Engineer: The target is the GIY-YIG nuclease family protein from Bacteria.
Target sequence, which may be one domain of the protein: MFYVYVIYSKKFDKIYIGQTMDLEIRLEEHNDGLSNYTKKFIPWELVYSEKADTRSDALRREKQLKSSRGRSFIWNDIIGKDKY
Starting nanobody, numbered sequentially along the chain: QVQLVESGGGLVQAGGSLRLSCAASGSISDKGQMGWYRQAPGKERELVAAINGLGYSTYADSVKGRFTISRDNAKNTVYLQMNSLKPEDTAVYYCNFESWINVGRRVRIDDYWGKGTPVTVSS
No binder discussed here has been made or tested; structures and binding effects alike are computed predictions. One variant carries N52K, L54P and R108Q. What do the old residues touch, and what happens?

Analyst: In CDR2, Asn52 hydrogen-bonds to the target's Tyr48, and Leu54 rests against the target's Tyr48, Phe73 and Ile78. Arg108, in CDR3, has only slight contact with the target's Glu24. Together the mutations are computed to be unfavorable, so the parent sequence stays as it is. Lys52 does form a salt bridge with target Glu50, but Pro54 keeps only a slight contact with target Asp77. Losing Leu54's nonpolar contacts may outweigh the new charge pair.

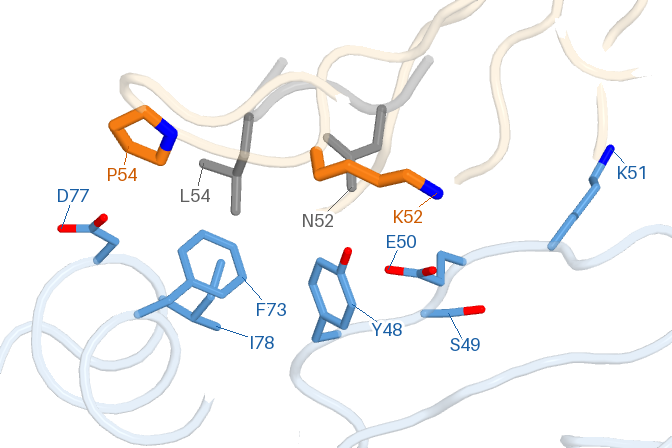
Close-up of N52K and L54P, with the old side chains in gray, the new ones in orange and target residues including Tyr48, Glu50, Phe73 and Ile78 in blue. Throughout, dashed lines are the polar contacts of just the one model drawn; the discussion ignores those that don't recur across predictions.

Engineer: Next, three CDR3 mutations on the same parent sequence: W100Y, N102H and V107D.

Analyst: Trp100 lies against the target's Leu46, Val47 and Tyr48. Asn102 touches target Glu45 and hydrogen-bonds to the backbone of target Leu46, while Val107 contacts target Glu24, Leu27 and Leu46. Predicted binding is much weaker, and nothing is carried forward. The model finds no reliable placement for this variant, so there are no new contacts to interpret. One plausible factor is Asp107, which puts a negative charge where a nonpolar side chain sat near target Glu24.

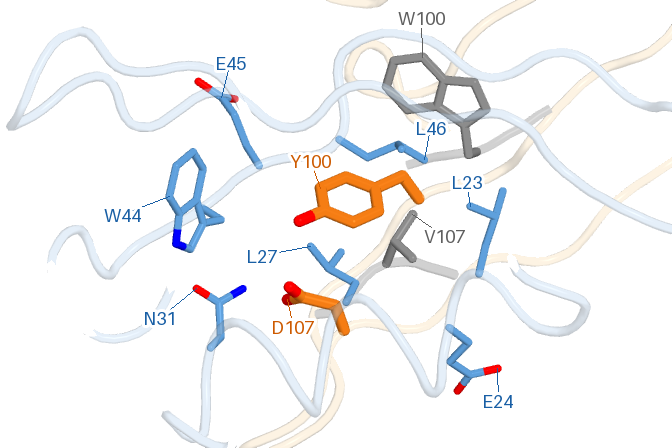
Close-up of W100Y and V107D, with target residues including Glu24, Leu27 and Leu46.

Engineer: What about Y56L and T58E in CDR2, combined with N102R in CDR3?

Analyst: Tyr56 contacts the target's Glu50 and Arg61 and hydrogen-bonds to both. Thr58 grazes target Lys51, and Asn102 has the Glu45 and Leu46 contacts already described. The predicted effect is strongly negative, and the parent sequence is unchanged. The binder moves in the model: Leu56 now touches target Gln64, Glu58 pairs with target Arg60 but also sits near the like-charged Asp57, and Arg102 has little contact with Glu45. Leucine cannot make the hydrogen bonds tyrosine made, which probably contributes.

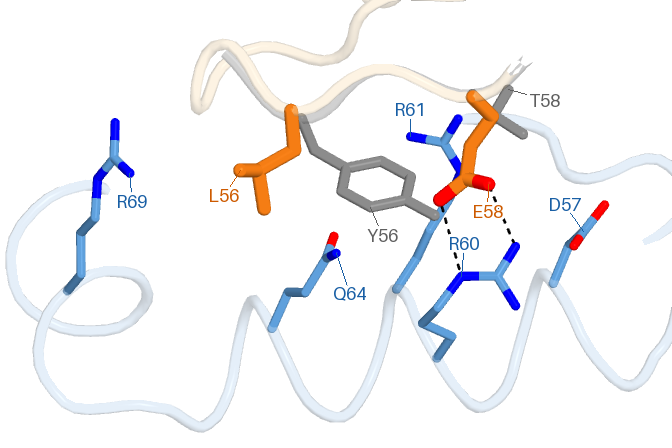
Close-up of Y56L and T58E, the old binder laid onto the new pose, with target residues including Asp57, Arg60, Arg61 and Gln64.

Engineer: Now Q33I in CDR1, S57T in CDR2 and E98Q in CDR3.

Analyst: Gln33 touches the target's Glu50 and Lys51 and hydrogen-bonds to Ser49 and to the backbone of Lys51. Glu98 hydrogen-bonds to target Tyr3 and forms a salt bridge with target Lys51; Ser57 has no steady contact. The combination is computed to be neutral, so the parent sequence is kept. Yet the binder is placed differently, with Ile33 against target Lys11 and Gln98 against target Lys11 and Pro43. With the whole placement changed, the contacts don't explain why the ranking holds level.

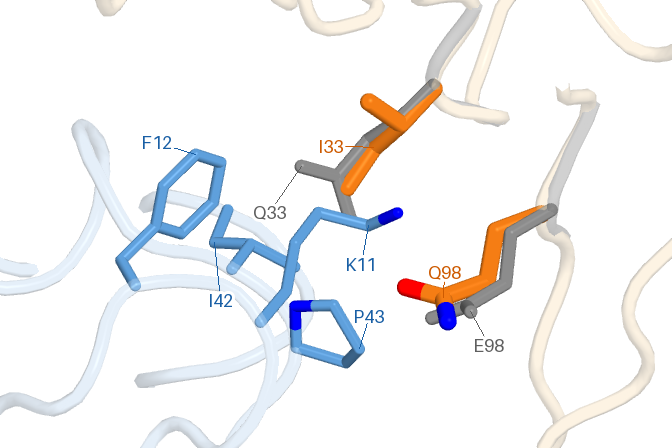
Close-up of Q33I and E98Q, the old binder laid onto the new pose, with target residues Lys11, Phe12, Ile42 and Pro43.

Engineer: Another CDR3 set: E98Y, W100Y and N102I.

Analyst: The old residues are Glu98, bound to target Tyr3 and Lys51; Trp100, against target Leu46, Val47 and Tyr48; and Asn102, at target Glu45 and Leu46. Predicted binding is much weaker, and the parent sequence stands. Tyr98 reaches target Tyr3, Ser49, Glu50 and Lys51, with a hydrogen bond to Ser49, but Tyr100 and Ile102 each touch only Leu46. The binder also shifts, and Arg105 loses its backbone hydrogen bond to target Asn31. Replacing Glu98 removes a negative charge that suited Lys51, a possible part of the loss.

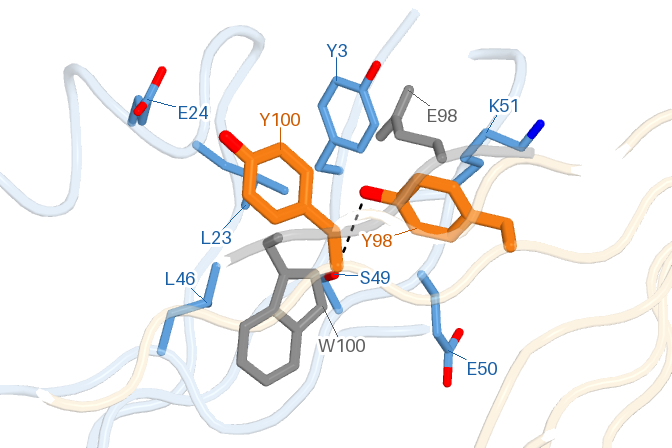
Close-up of W100Y and E98Y, with target residues including Tyr3, Leu46, Ser49 and Lys51.

Engineer: Consider N52F and Y56F in CDR2 with R106P and R108A in CDR3.

Analyst: Asn52 hydrogen-bonds to the target's Tyr48, and Tyr56 to target Glu50 and Arg61. Arg106 lightly touches target Leu27 and Glu28, and Arg108 lightly touches target Glu24. The set is computed to be highly unfavorable and is not adopted. No dependable complex emerges, so the new contacts can't be read. Both phenylalanines lack the polar groups that made the old hydrogen bonds, which may matter here.

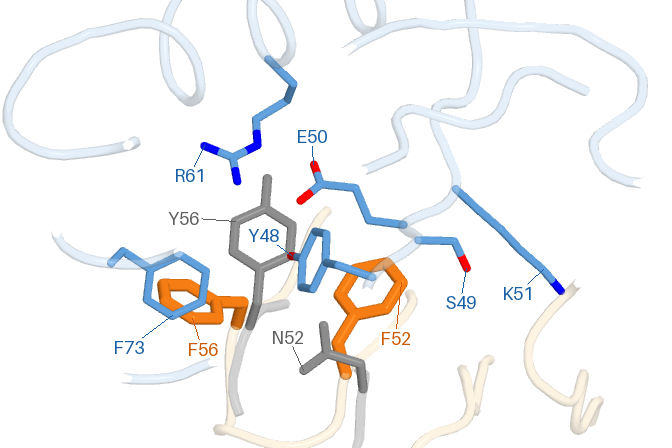
Close-up of Y56F and N52F, the variant laid onto the earlier design's pose, with target residues including Tyr48, Glu50 and Arg61.

Engineer: And T58Q in CDR2 with R106L, V107Y and I109N in CDR3?

Analyst: Thr58 and Arg106 touch the target only lightly, at Lys51 and at Leu27 and Glu28 respectively. Val107 contacts target Glu24, Leu27 and Leu46. Ile109 lies against target Leu23 and Glu24, and its backbone hydrogen-bonds to Glu24. The predicted effect is strongly negative; the parent sequence remains. Again the model settles on no trustworthy complex. Asn109 puts a polar side chain where a nonpolar one met Leu23, a likely but unproven contributor.

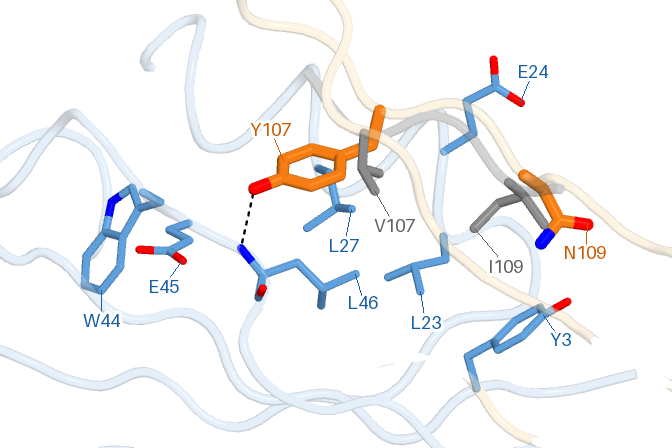
Close-up of V107Y and I109N, with target residues including Leu23, Glu24, Leu27 and Leu46.

Engineer: Here is a single mutation, T58A in CDR2.

Analyst: Thr58 has only a slight contact with the target's Lys51. Even so, predicted binding is much weaker with alanine, and the mutation is dropped. The binder is placed differently, with Ala58 against target Phe12. Alanine loses threonine's hydroxyl, but so light a starting contact doesn't explain so large a drop.

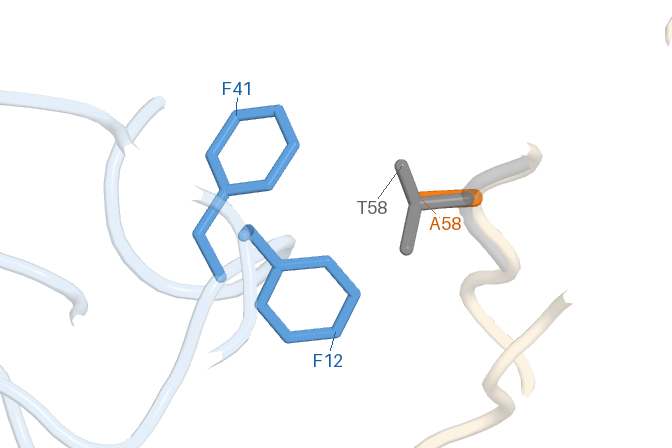
Close-up of T58A, the old binder laid onto the new pose, with target residues Phe12 and Phe41.

Engineer: Another single mutation in CDR2: N52S.

Analyst: Asn52 hydrogen-bonds to the target's Tyr48. Changing it to serine is computed to be favorable, so N52S joins the parent sequence. Ser52 keeps that hydrogen bond and also rests against Tyr48. Nearby, the binder's Ala50 gains contact with target Lys51, and its Asn102 with target Leu46. A smaller polar side chain probably fits closer here without giving up the hydrogen bond.

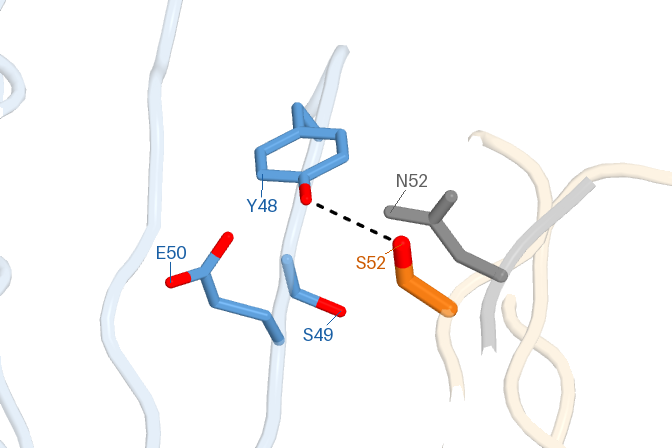
Close-up of N52S, with target residues Tyr48, Ser49 and Glu50.

Engineer: On that new parent sequence, what do Q33D in CDR1 and E98V and R105E in CDR3 do?

Analyst: Gln33 hydrogen-bonds to target Ser49 and to the backbone of target Lys51. Glu98 hydrogen-bonds to target Tyr3 and touches Lys51. Arg105 contacts target Asn31 and Pro43, with a backbone hydrogen bond to Asn31. Predicted binding is weaker, so N52S remains the only change carried. Asp33 touches just Lys51, Val98 has faint contact with Tyr3 and Lys51, and Glu105 keeps all of Arg105's contacts. Valine can neither hydrogen-bond through its side chain nor offer a charge to Lys51, which may account for some of the loss.

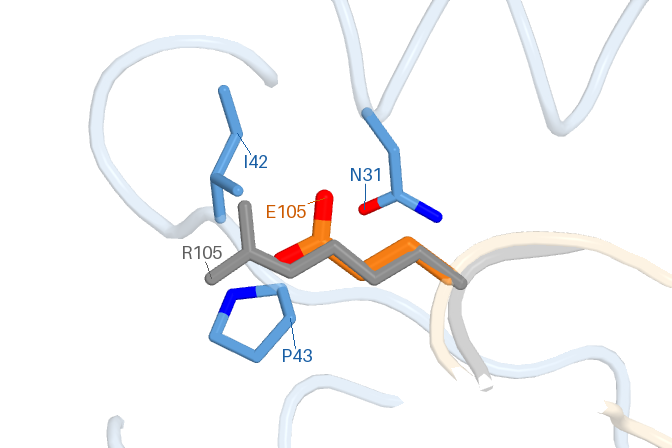
Close-up of R105E, with target residues Asn31, Ile42 and Pro43.

Engineer: Next come Q33T in CDR1 and N96E, W100F and N102V in CDR3.

Analyst: Gln33 engages the target's Ser49, Glu50 and Lys51, and Asn96 hydrogen-bonds to Lys51. Trp100 covers target Leu46, Val47 and Tyr48, while Asn102 touches target Glu45 and Leu46 and hydrogen-bonds to the Leu46 backbone. The variant is computed to be highly unfavorable and is set aside. Glu96 gains a salt bridge with Lys51, but Thr33 has little contact, Phe100 reaches only Leu46, and Val102 has no steady contact. Smaller side chains at 33 and 100 probably cover less of the target.

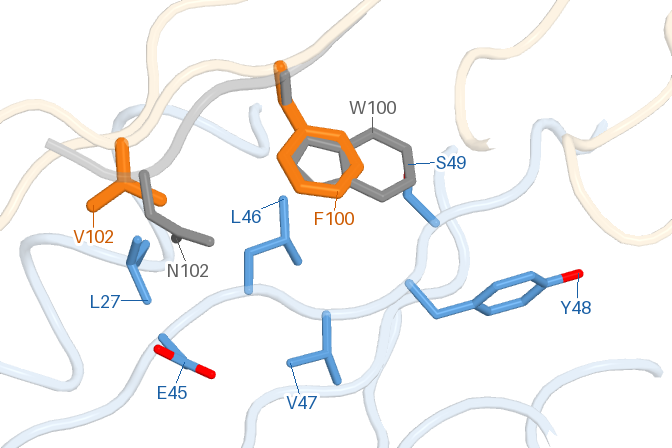
Close-up of W100F and N102V, with target residues including Glu45, Leu46, Val47 and Tyr48.

Engineer: How does the parent sequence take S52W and Y56I in CDR2 plus W100S in CDR3?

Analyst: Ser52 hydrogen-bonds to the target's Tyr48 and rests against it, Tyr56 contacts target Glu50 and Arg61, and Trp100 covers target Leu46, Val47 and Tyr48. The predicted effect is strongly negative, and the parent sequence doesn't change. The binder shifts: Trp52 still touches Tyr48 but without the hydrogen bond, Ile56 moves to target Phe73, and Ser100 hydrogen-bonds to target Ser49. Small, polar Ser100 cannot replace tryptophan's broad nonpolar surface, a likely part of the cost.

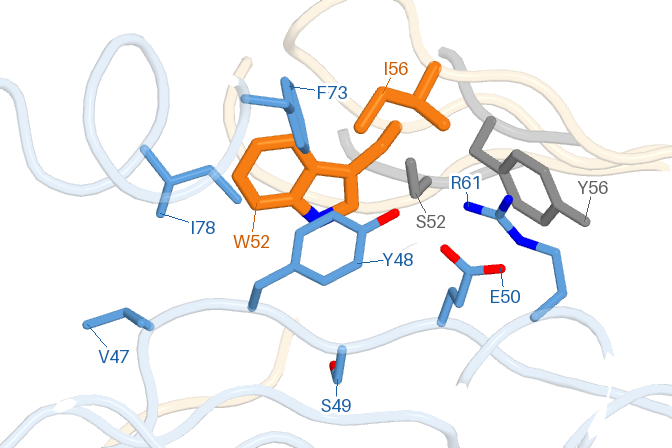
Close-up of S52W and Y56I, with target residues including Tyr48, Glu50, Arg61 and Phe73.

Engineer: Then S52V, Y56Q and T58E in CDR2, with R105Q in CDR3.

Analyst: Ser52 hydrogen-bonds to target Tyr48, Tyr56 touches target Glu50 and Arg61, and Thr58 rests against target Lys51. Arg105 contacts target Asn31 and Pro43, with its backbone hydrogen-bonded to Asn31. Predicted binding is much weaker, and none of the four is kept. The model gives no believable complex, so the contacts can't assign the damage. Val52 cannot make serine's side-chain hydrogen bond, one possible factor among several.

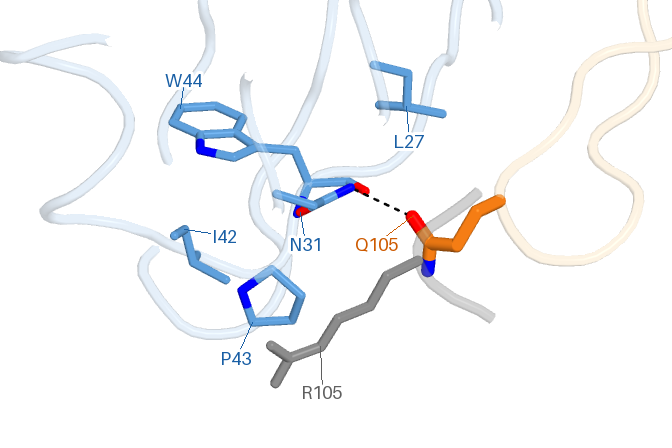
Close-up of R105Q, with target residues including Asn31, Ile42 and Pro43.

Engineer: Q33Y in CDR1, on its own?

Analyst: Gln33 touches the target's Glu50 and Lys51 and hydrogen-bonds to Ser49 and the Lys51 backbone. Tyrosine here is computed to be highly unfavorable, and the parent sequence keeps Gln33. The whole binder is placed elsewhere, with Tyr33 against target Lys11, Phe12 and Ile42 and hydrogen-bonded to the Ile42 backbone. Tyrosine's bulk may not suit the original site.

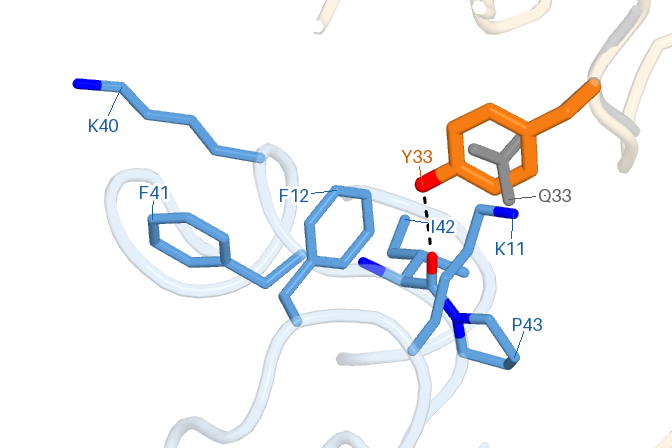
Close-up of Q33Y, the old binder laid onto the new pose, with target residues including Lys11, Phe12 and Ile42.

Engineer: Now four together: K31I in CDR1, L54Y in CDR2, and W100I and D111N in CDR3.

Analyst: Lys31 and Asp111 have no steady contact with the target. Leu54 rests against target Tyr48, Phe73 and Ile78, and Trp100 against target Leu46, Val47 and Tyr48. Predicted binding is stronger, so all four join N52S in the parent sequence. Ile31 now covers Leu46, Val47 and Tyr48, with a backbone hydrogen bond to target Ser49. Tyr54 keeps Leu54's contacts, Ile100 moves to target Leu23, and Asn111 still touches nothing steadily. Ile31 probably supplies nonpolar cover that Trp100 used to give, though the gain can't be divided among the four.

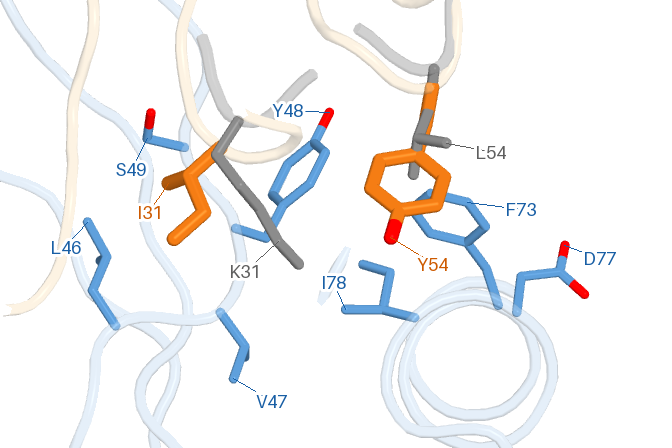
Close-up of L54Y and K31I, with target residues including Leu46, Val47, Tyr48 and Phe73.

Engineer: With those in place, what of Q33I in CDR1 and S99D and D110I in CDR3?

Analyst: Gln33 touches the target's Glu50 and Lys51 and hydrogen-bonds to the side chain and backbone of target Ser49. Ser99 and Asp110 have no steady contact. The predicted effect is positive, and all three mutations enter the parent sequence. Ile33 gives up the hydrogen bonds but touches target Tyr3, Ser49, Glu50 and Lys51; Asp99 and Ile110 still make no steady contact. The broader nonpolar contact may compensate at 33, but no single mutation can be credited.

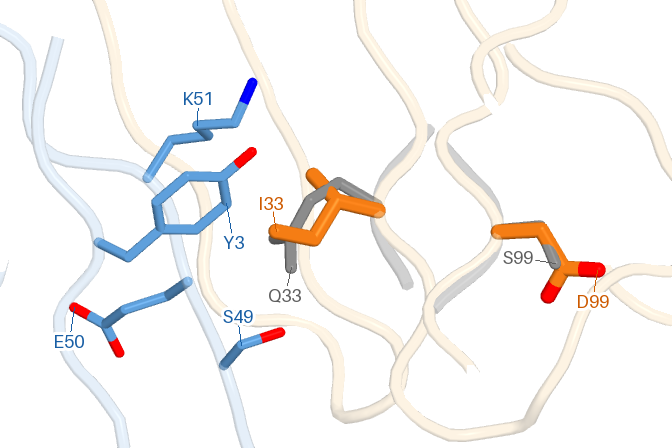
Close-up of Q33I and S99D, with target residues Tyr3, Ser49, Glu50 and Lys51.

Engineer: Against this parent sequence, how does T58Y in CDR2 fare?

Analyst: Thr58 rests against the target's Lys51 and hydrogen-bonds to its backbone. Swapping in tyrosine makes almost no difference to predicted binding, so threonine stays. Tyr58 reaches target Ala52, Asp53 and Asp57, with hydrogen bonds to Asp57 and the Asp53 backbone, while the binder's Ala50 loses contact with Lys51. The new polar contacts probably just offset the lost ones.

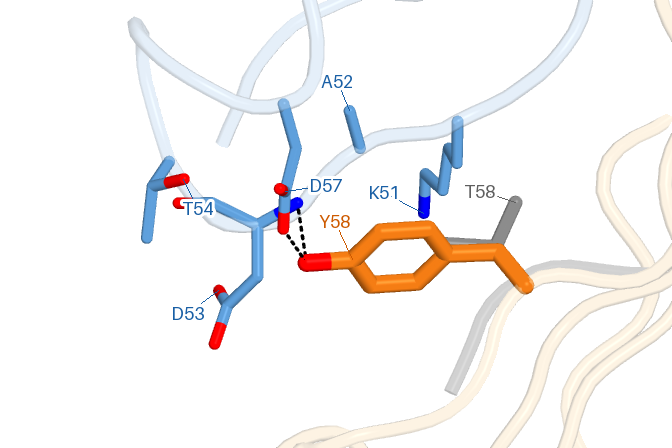
Close-up of T58Y, with target residues including Lys51, Ala52, Asp53 and Asp57.

Engineer: And E98Q in CDR3, this time alone?

Analyst: Glu98 hydrogen-bonds to the target's Tyr3 and forms a salt bridge with target Lys51. The mutation is computed to be neutral, and Glu98 is retained. Gln98 hydrogen-bonds to both Tyr3 and Lys51, so an uncharged polar side chain seems able to stand in for the charged one.

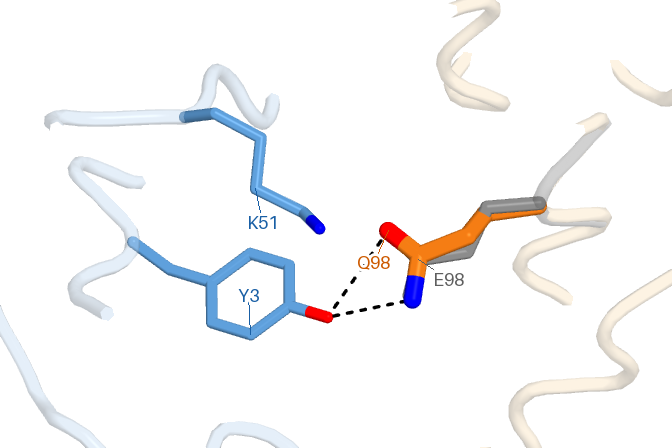
Close-up of E98Q, with target residues Tyr3 and Lys51.

Engineer: What about S52D and Y56K in CDR2 with R105K in CDR3?

Analyst: Ser52 hydrogen-bonds to target Tyr48 and touches Glu50. Tyr56 contacts target Glu50 and Arg61, with a hydrogen bond to Arg61. Arg105 rests against target Asn31 and Pro43, its backbone hydrogen-bonded to Asn31. Predicted binding is weaker, and the parent sequence holds. Asp52 keeps the Tyr48 hydrogen bond but sits near like-charged Glu50, Lys56 sits near like-charged Arg61, and Lys105 keeps the old contacts. Those two repulsions are a reasonable explanation.

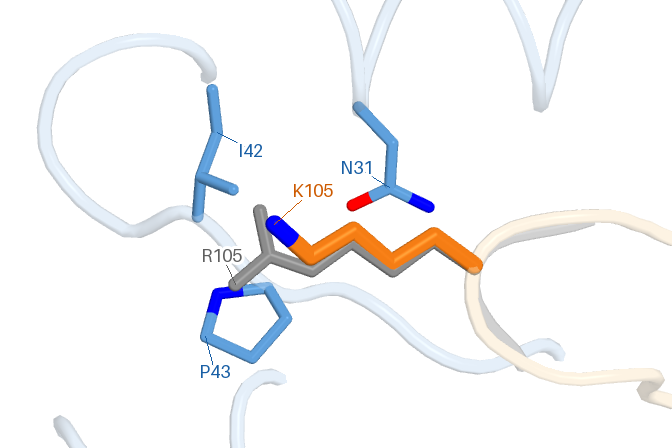
Close-up of R105K, with target residues Asn31, Ile42 and Pro43.

Engineer: Which design is best overall?

Analyst: The one that Q33I, S99D and D110I completed, which also carries N52S, K31I, L54Y, W100I and D111N. Its predicted binding is far stronger than the starting nanobody's, and its modelled interface is confident.
Final design: QVQLVESGGGLVQAGGSLRLSCAASGSISDIGIMGWYRQAPGKERELVAAISGYGYSTYADSVKGRFTISRDNAKNTVYLQMNSLKPEDTAVYYCNFEDIINVGRRVRIINYWGKGTPVTVSS

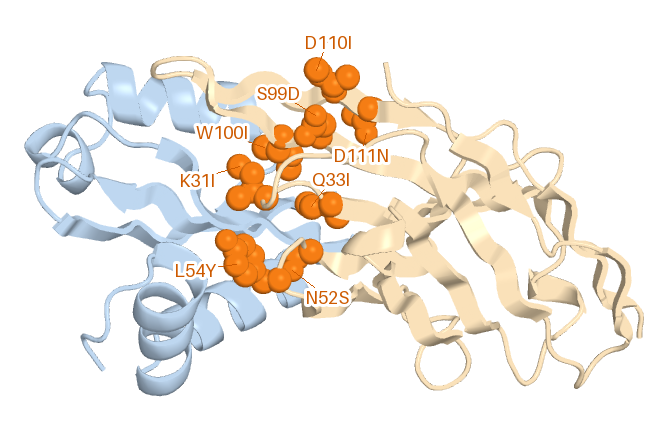
The whole final complex, with the target in pale blue, the binder in pale orange and the side chains that differ from the start as orange spheres.

Engineer: So what does this target want from a binder?

Analyst: The predictions favor nonpolar cover over the target's strand from Leu46 to Tyr48, with polar contacts around it. Isoleucine at 31 and 33 and tyrosine at 54 serve that cover in the final design, though each arrived with other mutations. Tyrosine at 33 is disfavored on its own. At 100, isoleucine works alongside Ile31, while tyrosine, phenylalanine and serine appear only in weaker combinations.

Position 52 gives the clearest lesson: small, polar serine helps by itself, and the variants with lysine, aspartate or bulkier nonpolar residues there all fare worse. Position 58 favors threonine or tyrosine over alanine. At 98, glutamate and glutamine are about equal beside target Tyr3 and Lys51.

Keeping Tyr56 by target Glu50 and Arg61, Asn102 by Glu45 and Leu46, and nonpolar Val107 and Ile109 by Leu23, Glu24, Leu27 and Leu46 is the safer choice, since every variant that changes them is predicted weaker, always in company with other mutations. The same holds for Arg105, although glutamate and lysine there keep its contacts, so its side chain's role is unclear.

What to avoid is like charge: acids near target Glu50 or Asp57, and bases near Arg61. A new salt bridge alone is no assurance either, as the variants with Lys52, Glu58 and Glu96 each gain one and are still predicted to bind more weakly.